# Variants of a nanobody against a YCII-related domain-containing protein

The target is a YCII-related domain-containing protein from a Chloroflexota bacterium.

Target sequence: MAKYMFLQYVDESKAPRPGTPELQQQIDAFARYLEEVQAAGVFLNGDPCQPSASGFSVTAHDGQAKTTNGPMHPQSPWLNGYFVLDCKDREEAGRWAAKNPAAKGGTVEVHPILSLM

Starting nanobody, numbered sequentially: EVQLVESGGGLVQPGGSLRLSCAASGFDFRYFAMSWVRQAPGKGLEWIGRINWKGYTDYNPSLKSLVTISRDNSKNTLYLQMNSLRAEDTATYYCARGPGFGFSYEDDIRYMNYWGQGTTVTVSS

This is the structural model for those sequences.
């Protein structure tokens, strides 16, 4: 068993619009995914982010901090949320990433987390 | 089936306090962000605030000093505590479930897909 960080990157310009069947389908897909990872006993943590425009980056050099508003990269896809799952191995983590709705039309970037204990 | 049922509304005097409840069923309440939204008579919907699955809250800045949102996951219940109520706080109050993980618009009412029927609060002498 190892912990894996799943970073969800999406194209906000392709997000389903309010009042469409596509929006309802995507809401239901994420709710189902969350229920599935919980039922499998692998769910440890996760949160959505606010829209990418609300983010910012800080770089410190010679004791001076520089803040840049908005996403670090100027173009989509952008980070919109994360999960941390406790998976048997990389193959199980890959299967959960493929099931994540963000992998459809976007990308789920998966990082094994180092054990510190 | 997802159900949200608000309760605790009623008549309250100006300056008074009220605690609203929202009973949730049909989904695993522990892992969803929940919001309170209100609609004053003749007005549009106004988002009050949200509480996420970890218990962290975010509020409409214009209401932040008046309200507190909490949750009790053992009772599948969302709460709204309101203090120092004014006549302008007269409204129907709704609980709503946010769109869940993968969405960046949890404070946007248009993305809330499950709503209660609402409970009415009247602030009057």
């Amino acid at each position: 068993m190892a912990k894996y960080m799943f970073l969800q990157y999406v194209d906000e310009s392709k997000a389903p619009r309010p009042g469409t069947p596509e929006l309802q389908q995507q809401i239901d897909a994420f709710a189902r995914y969350l229920e599935e990872v919980q039922a499998a006993g692998v769910f440890l943590n996760g949160d959505p982010c606010q829209p990418s425009a609300s983010g910012f980056s800080v770089t410190a050099h010679d004791g001076q901090a520089k803040t840049t508003n908005g996403p670090m990269h100027p173009q989509s896809p952008w980070l919109n949320g994360y999960f941390v799952l406790d998976c048997k191995d990389r193959e199980e983590a890959g299967r959960w990433a493929a099931k994540n709705p963000a992998a459809k039309g976007g990308t789920v970037e998966v990082h094994p987390i180092l054990s510190l204990m | 089936e997802v159900q949200l049922v608000e309760s605790g509304g009623g008549l309250v005097q100006p300056g008074g306090s009220l605690r609203l409840s929202c009973a949730a069923s049909g989904f695993d309440f522990r892992y969803f962000a929940m919001s309170w939204v209100r609609q004053a008579p003749g007005k549009g919907l106004e988002w009050i605030g949200r509480i996420n699955w970890k218990g962290y809250t975010d509020y409409n800045p214009s209401l932040k000093s008046l309200v507190t949102i909490s949750r009790d996951n053992s009772k599948n219940t969302l709460y709204l505590q309101m203090n120092s109520l004014r006549a302008e706080d007269t409204a129907t109050y709704y609980c709503a479930r946010g769109p869940g993980f993968g969405f960046s618009y949890e404070d946007d009412i248009r993305y809330m897909n499950y709503w209660g029927q609402g409970t009415t609060v009247t602030v009057s002498s």

Every structure and binding effect described here is predicted by computation, not measured.

## K to F at position 54

With F at this CDR2 position, the modelled interface deteriorates sharply from the starting design, which is the first baseline. The binder's K54 forms a salt bridge with target D47 and hydrogen bonds with target N45 and Y82. A phenyl ring can supply neither, which may explain why the variant has no reliable placement.

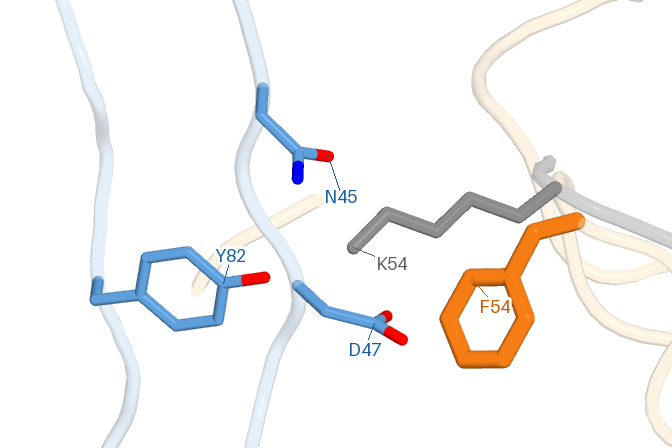
K to F at position 54, with the old side chain gray, the new one orange and target N45, D47 and Y82 blue. In every panel, a dashed line is a polar contact in that particular model; the text goes by what most predictions agree on, which may be fewer bonds.

## N to D at position 113

This CDR3 change is expected to hurt. The binder's N113 rests against target I27, while the variant's binding geometry is uncertain. D is similar in size, so its negative charge is the likelier cause.

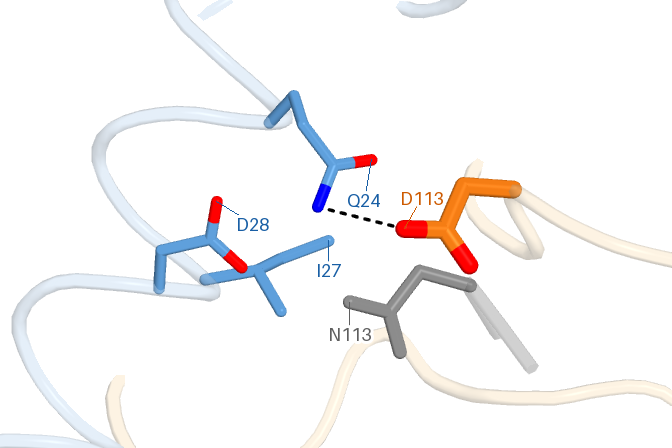
N to D at position 113, with target Q24, I27 and D28.

## K to W at position 54

The predicted effect of W here is strongly negative, and no dependable complex emerges. Like F, W is bulky and uncharged, suggesting that the site around target D47 prefers a flexible, positive partner.

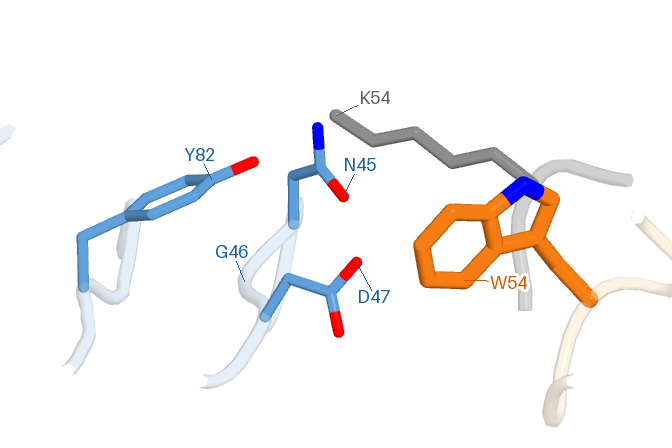
K to W at position 54, with target N45, G46, D47 and Y82.

## R to Y at position 97

The modelled interaction gets weaker with Y at the base of CDR3. The binder's R97 only grazes target A31, and the variant cannot be placed reliably, so the contacts do not explain the loss.

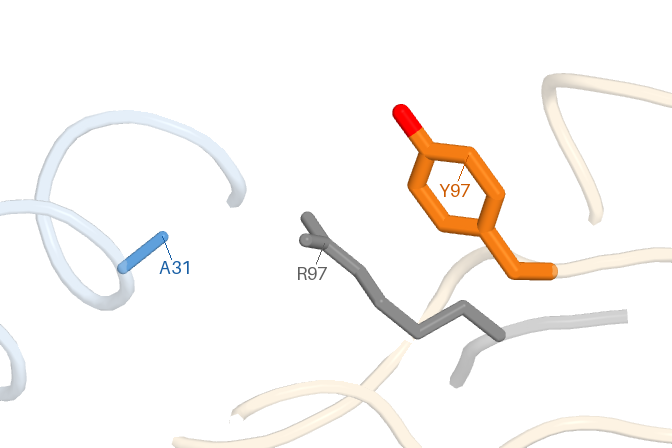
R to Y at position 97, with target A31.

## F to W at position 103 and R to V at position 110

Together, these CDR3 changes are expected to hurt considerably. In the baseline, F103 lies against target L23, Q26, I27 and F30, and R110 against target P18. The variant's arrangement is unresolved, and either the larger ring or the shortened side chain could be responsible.

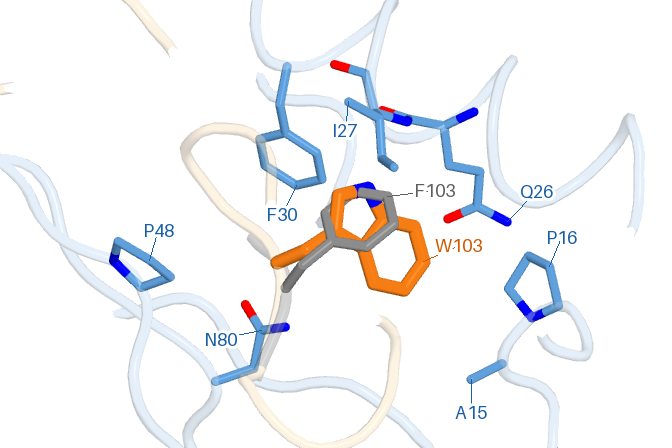
F to W at position 103, with target residues including Q26, I27 and F30.

## F to G at position 101 and F to Y at position 103

The modelled interface deteriorates greatly with this CDR3 pair, leaving no trustworthy structure. The binder's F101 sits among target L34, F43, G46, D47, P48 and F83. G would vacate that largely hydrophobic pocket, while Y103 adds a hydroxyl near the target helix bearing I27. Their effects cannot be separated.

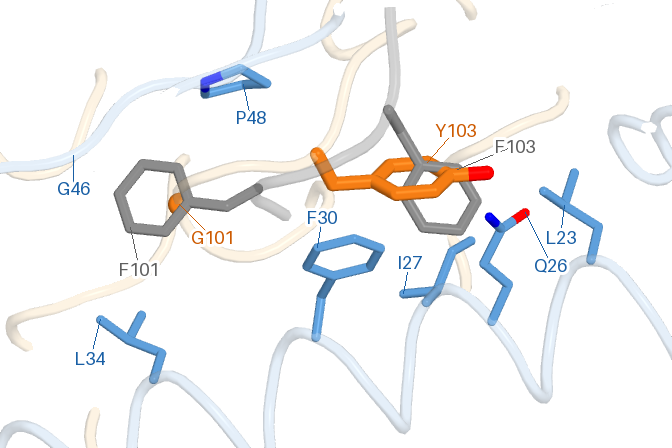
F to G at position 101 and F to Y at position 103, with target residues including I27, F30, L34 and P48.

## Y to V at position 111

V at this CDR3 position makes the modelled interaction much weaker. The binder's Y111 covers target P18 and L23. The variant's placement is uncertain, but V is probably too short to span this nonpolar patch.

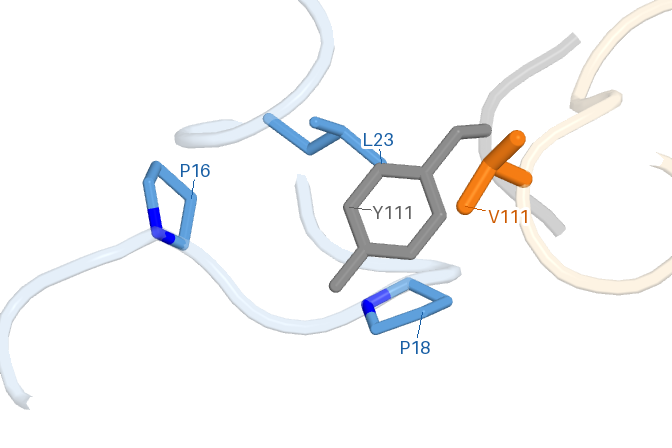
Y to V at position 111, with target P16, P18 and L23.

## F to W at position 101

The modelled interface improves with W, and this variant becomes the baseline. W101 keeps the contacts with target L34, F43, G46 and F83 but gives up D47 and P48. The larger ring may fill the hydrophobic part of the pocket better, although it gains no new partner.

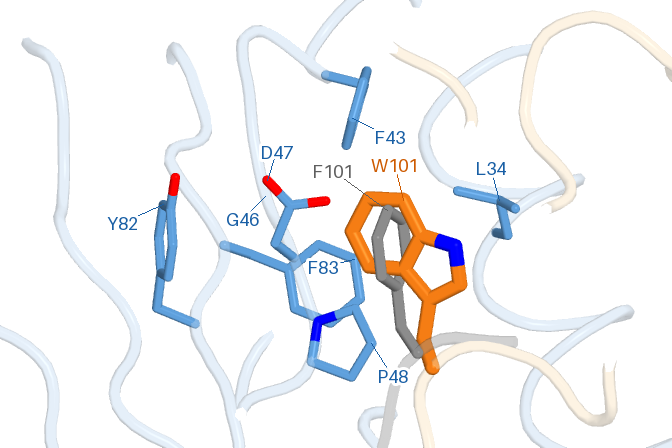
F to W at position 101, with target residues including L34, F43, G46 and F83.

## W to F at position 53 and S to G at position 104

The predicted effect is positive, and both changes enter the baseline. In CDR2, W53 contacts target F43 and N45 and hydrogen-bonds to D47 and the G46 backbone, whereas F53 simply leans on target L34 and F43. In CDR3, G104 loses the serine's hydrogen bond to the target C49 backbone and most of its contact with Q50 and P51.

The binder also shifts. Its Y31 trades target F43 for E35, its W101 trades target L34 for F30, its K54 gains a hydrogen bond to the target G46 backbone, and its P99 leaves target I27. The benefit may come from this reseating, and neither change can be credited alone.

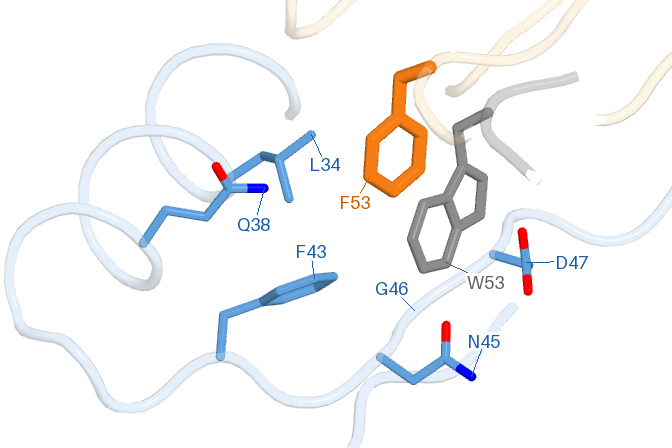
W to F at position 53, with target residues including L34, F43, N45 and D47.

## G to L at position 102

L at this CDR3 position is expected to hurt. G102 only skims target L23 and I27, while L102 reaches target F30 and N80. However, binder F103 loses its contact with N80, and binder E106 its backbone hydrogen bond to target Q50. The added side chain seems to disturb the loop.

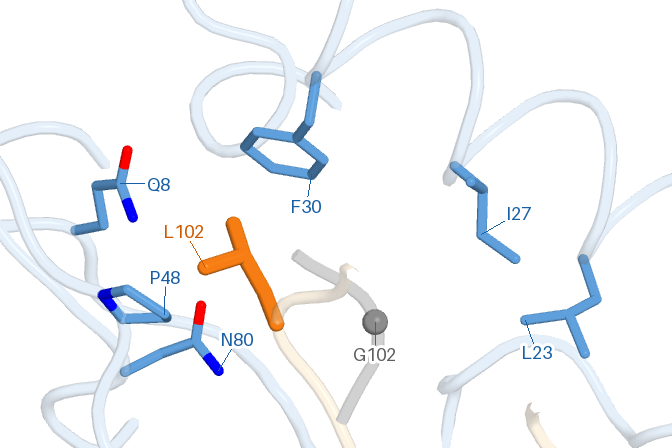
G to L at position 102, with target residues including L23, I27, F30 and N80.

## Y to R at position 111 and Y to E at position 114

These CDR3 changes have a large negative predicted effect. In the baseline, Y111 lies on target P18 and L23, and Y114 on target Q24. Charged side chains may replace that ring packing poorly, but the variant yields no reliable complex and neither change is isolated.

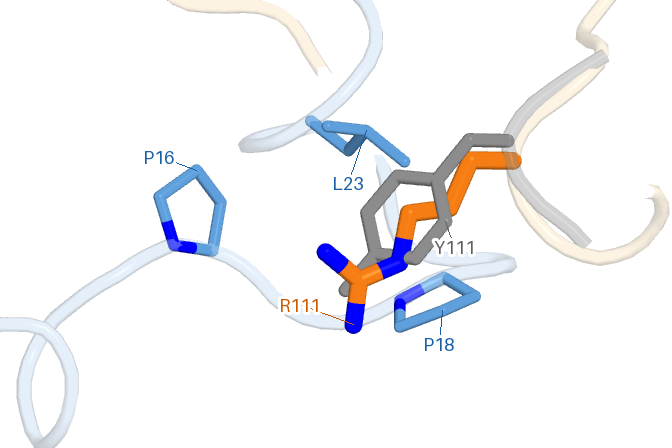
Y to R at position 111, laid onto the baseline's pose, with target P16, P18 and L23.

## F to Y at position 32

The modelled interaction gets stronger with this CDR1 change, which is carried forward. The ring stays against target I27 and A31 and gains a hydrogen bond to target D28, presumably through the new hydroxyl. Binder Y31 also picks up target A31.

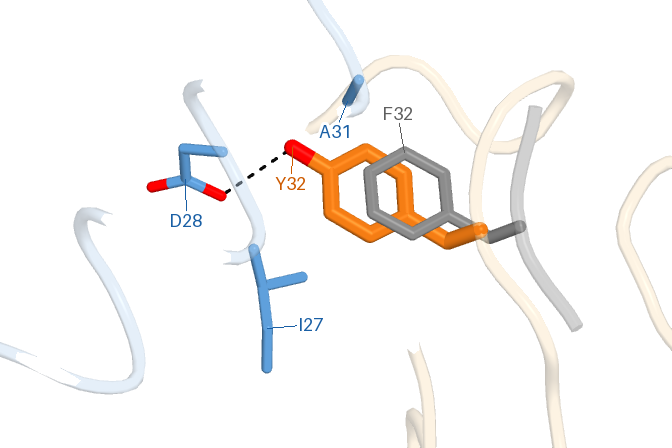
F to Y at position 32, with target I27, D28 and A31.

## Y to F at position 105

The predicted effect of this CDR3 change is about neutral, so the baseline keeps Y. Both rings meet target Q50 and P51, and F also reaches target S54. The hydroxyl appears dispensable.

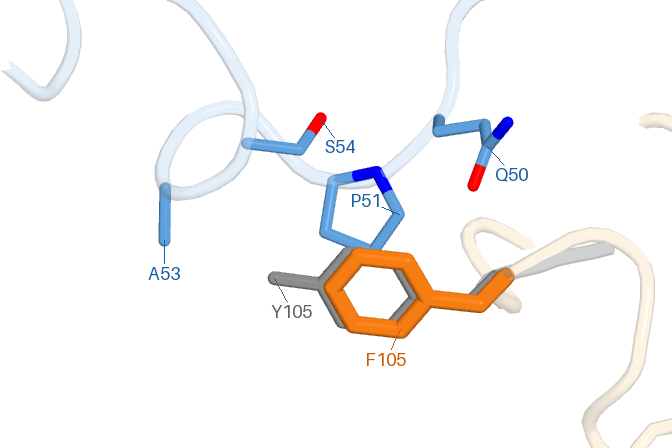
Y to F at position 105, with target Q50, P51, A53 and S54.

## Y to F at position 111

With F here, the modelled interface is essentially unchanged, and the baseline stands. F111 covers target P18 and L23 as Y does. Alongside the result for V, this suggests that the ring is what matters.

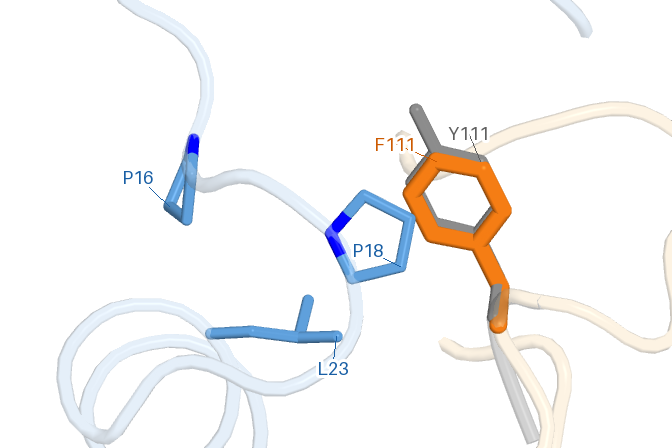
Y to F at position 111, with target P16, P18 and L23.

## F to N at position 103

N is expected to make little difference and is not adopted. In the current baseline, F103 lies against target V10, A15, P16 and N80. N103 instead hydrogen-bonds to target E12 and N80, which may offset the lost nonpolar contact.

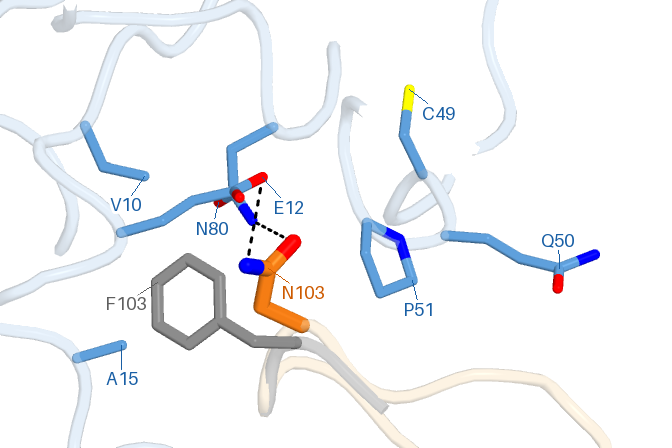
F to N at position 103, with target residues including V10, E12, A15 and N80.

## G to K at position 102

The modelled interaction gets far weaker with K. G102 brushes target Q26, and K102 makes only glancing contact with target C49 and N80. Binder E106 loses its packing and backbone hydrogen bond with target Q50. As with L, the loop appears to accommodate a side chain poorly.

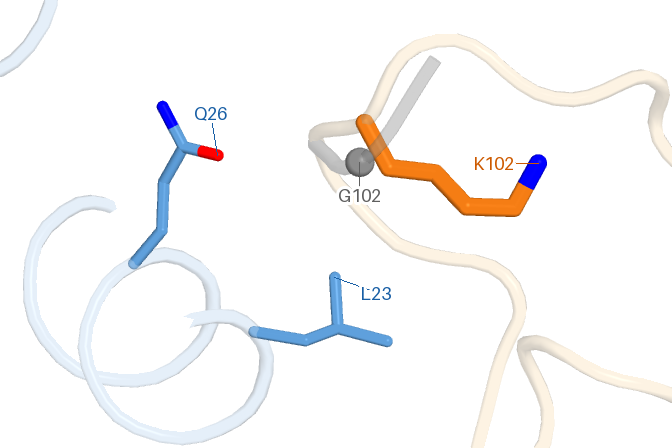
G to K at position 102, with target L23 and Q26.

## Y to D at position 105 and N to D at position 113

The modelled interface deteriorates markedly with this pair. D105 exchanges ring contact with target Q50 and P51 for a hydrogen bond to target S54, and D113 loosens the contact N113 has with target Q24. Binder E106 swaps its packing and backbone bond at Q50 for a different hydrogen bond. D113 alone is unfavorable in the starting design, so the share due to D105 is unclear.

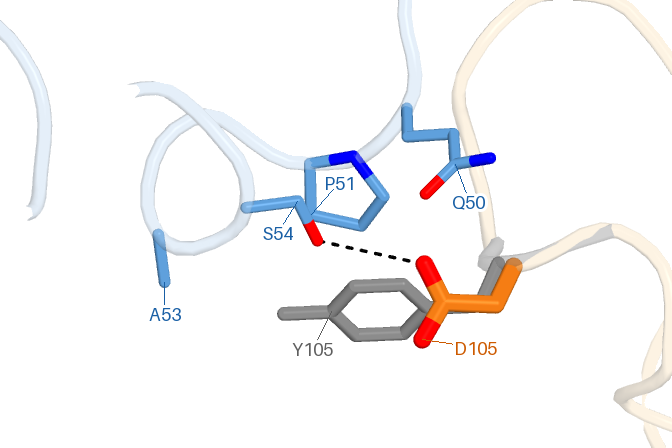
Y to D at position 105, with target Q50, P51, A53 and S54.

## Y to N at position 32

N at this position is expected to hurt substantially. It scarcely reaches target I27 and A31 and loses the hydrogen bond to target D28, probably because it is too short. Elsewhere, binder Y31 gains target Q38, and binder E106 again trades its packing and backbone bond at target Q50 for another hydrogen bond.

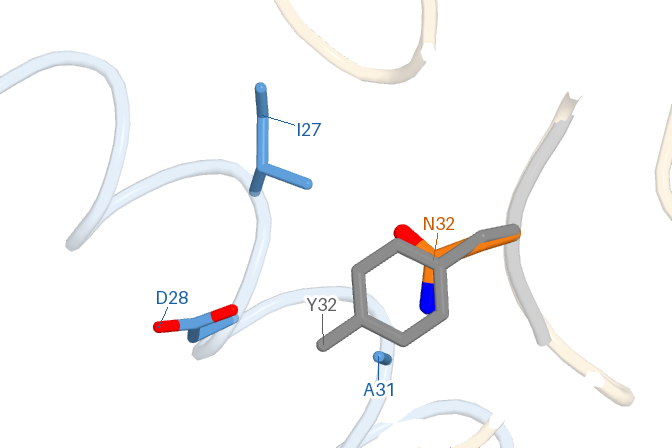
Y to N at position 32, with target I27, D28 and A31.

## The final design and what the predictions favor

The best design carries F to Y at position 32, W to F at position 53, F to W at position 101 and S to G at position 104. Its modelled interface is confidently placed and greatly improved over the start.

Final sequence: EVQLVESGGGLVQPGGSLRLSCAASGFDFRYYAMSWVRQAPGKGLEWIGRINFKGYTDYNPSLKSLVTISRDNSKNTLYLQMNSLRAEDTATYYCARGPGWGFGYEDDIRYMNYWGQGTTVTVSS

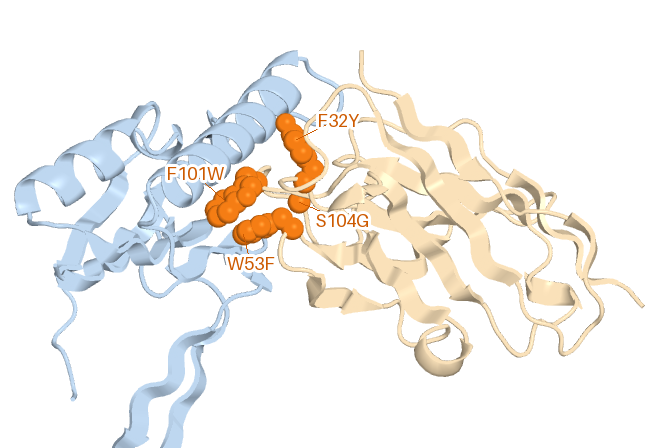
The final complex, with the target pale blue, the binder pale orange and the changed side chains as orange spheres.

The predictions favor aromatic binder residues on the target's nonpolar patches: W101 among F30, P48 and F83, F53 on L34 and F43, and Y31 along A31, L34 and E35. Either Y or F serves at binder position 105, against target Q50 and P51, and at 111, against target P18 and L23.

They also favor polar partners for the target's acidic residues. Binder K54 pairs with target D47, and binder R97 with target D28. Binder Y32 hydrogen-bonds to that same D28 while keeping its ring on the helix.

Within CDR3, G is preferred at position 102, and position 103 accepts F or N. G104 is supported only together with F53. The predictions argue against aromatics at positions 54 and 97, bulky side chains at 102, short ones at 32 and 111, and a negative charge at 113.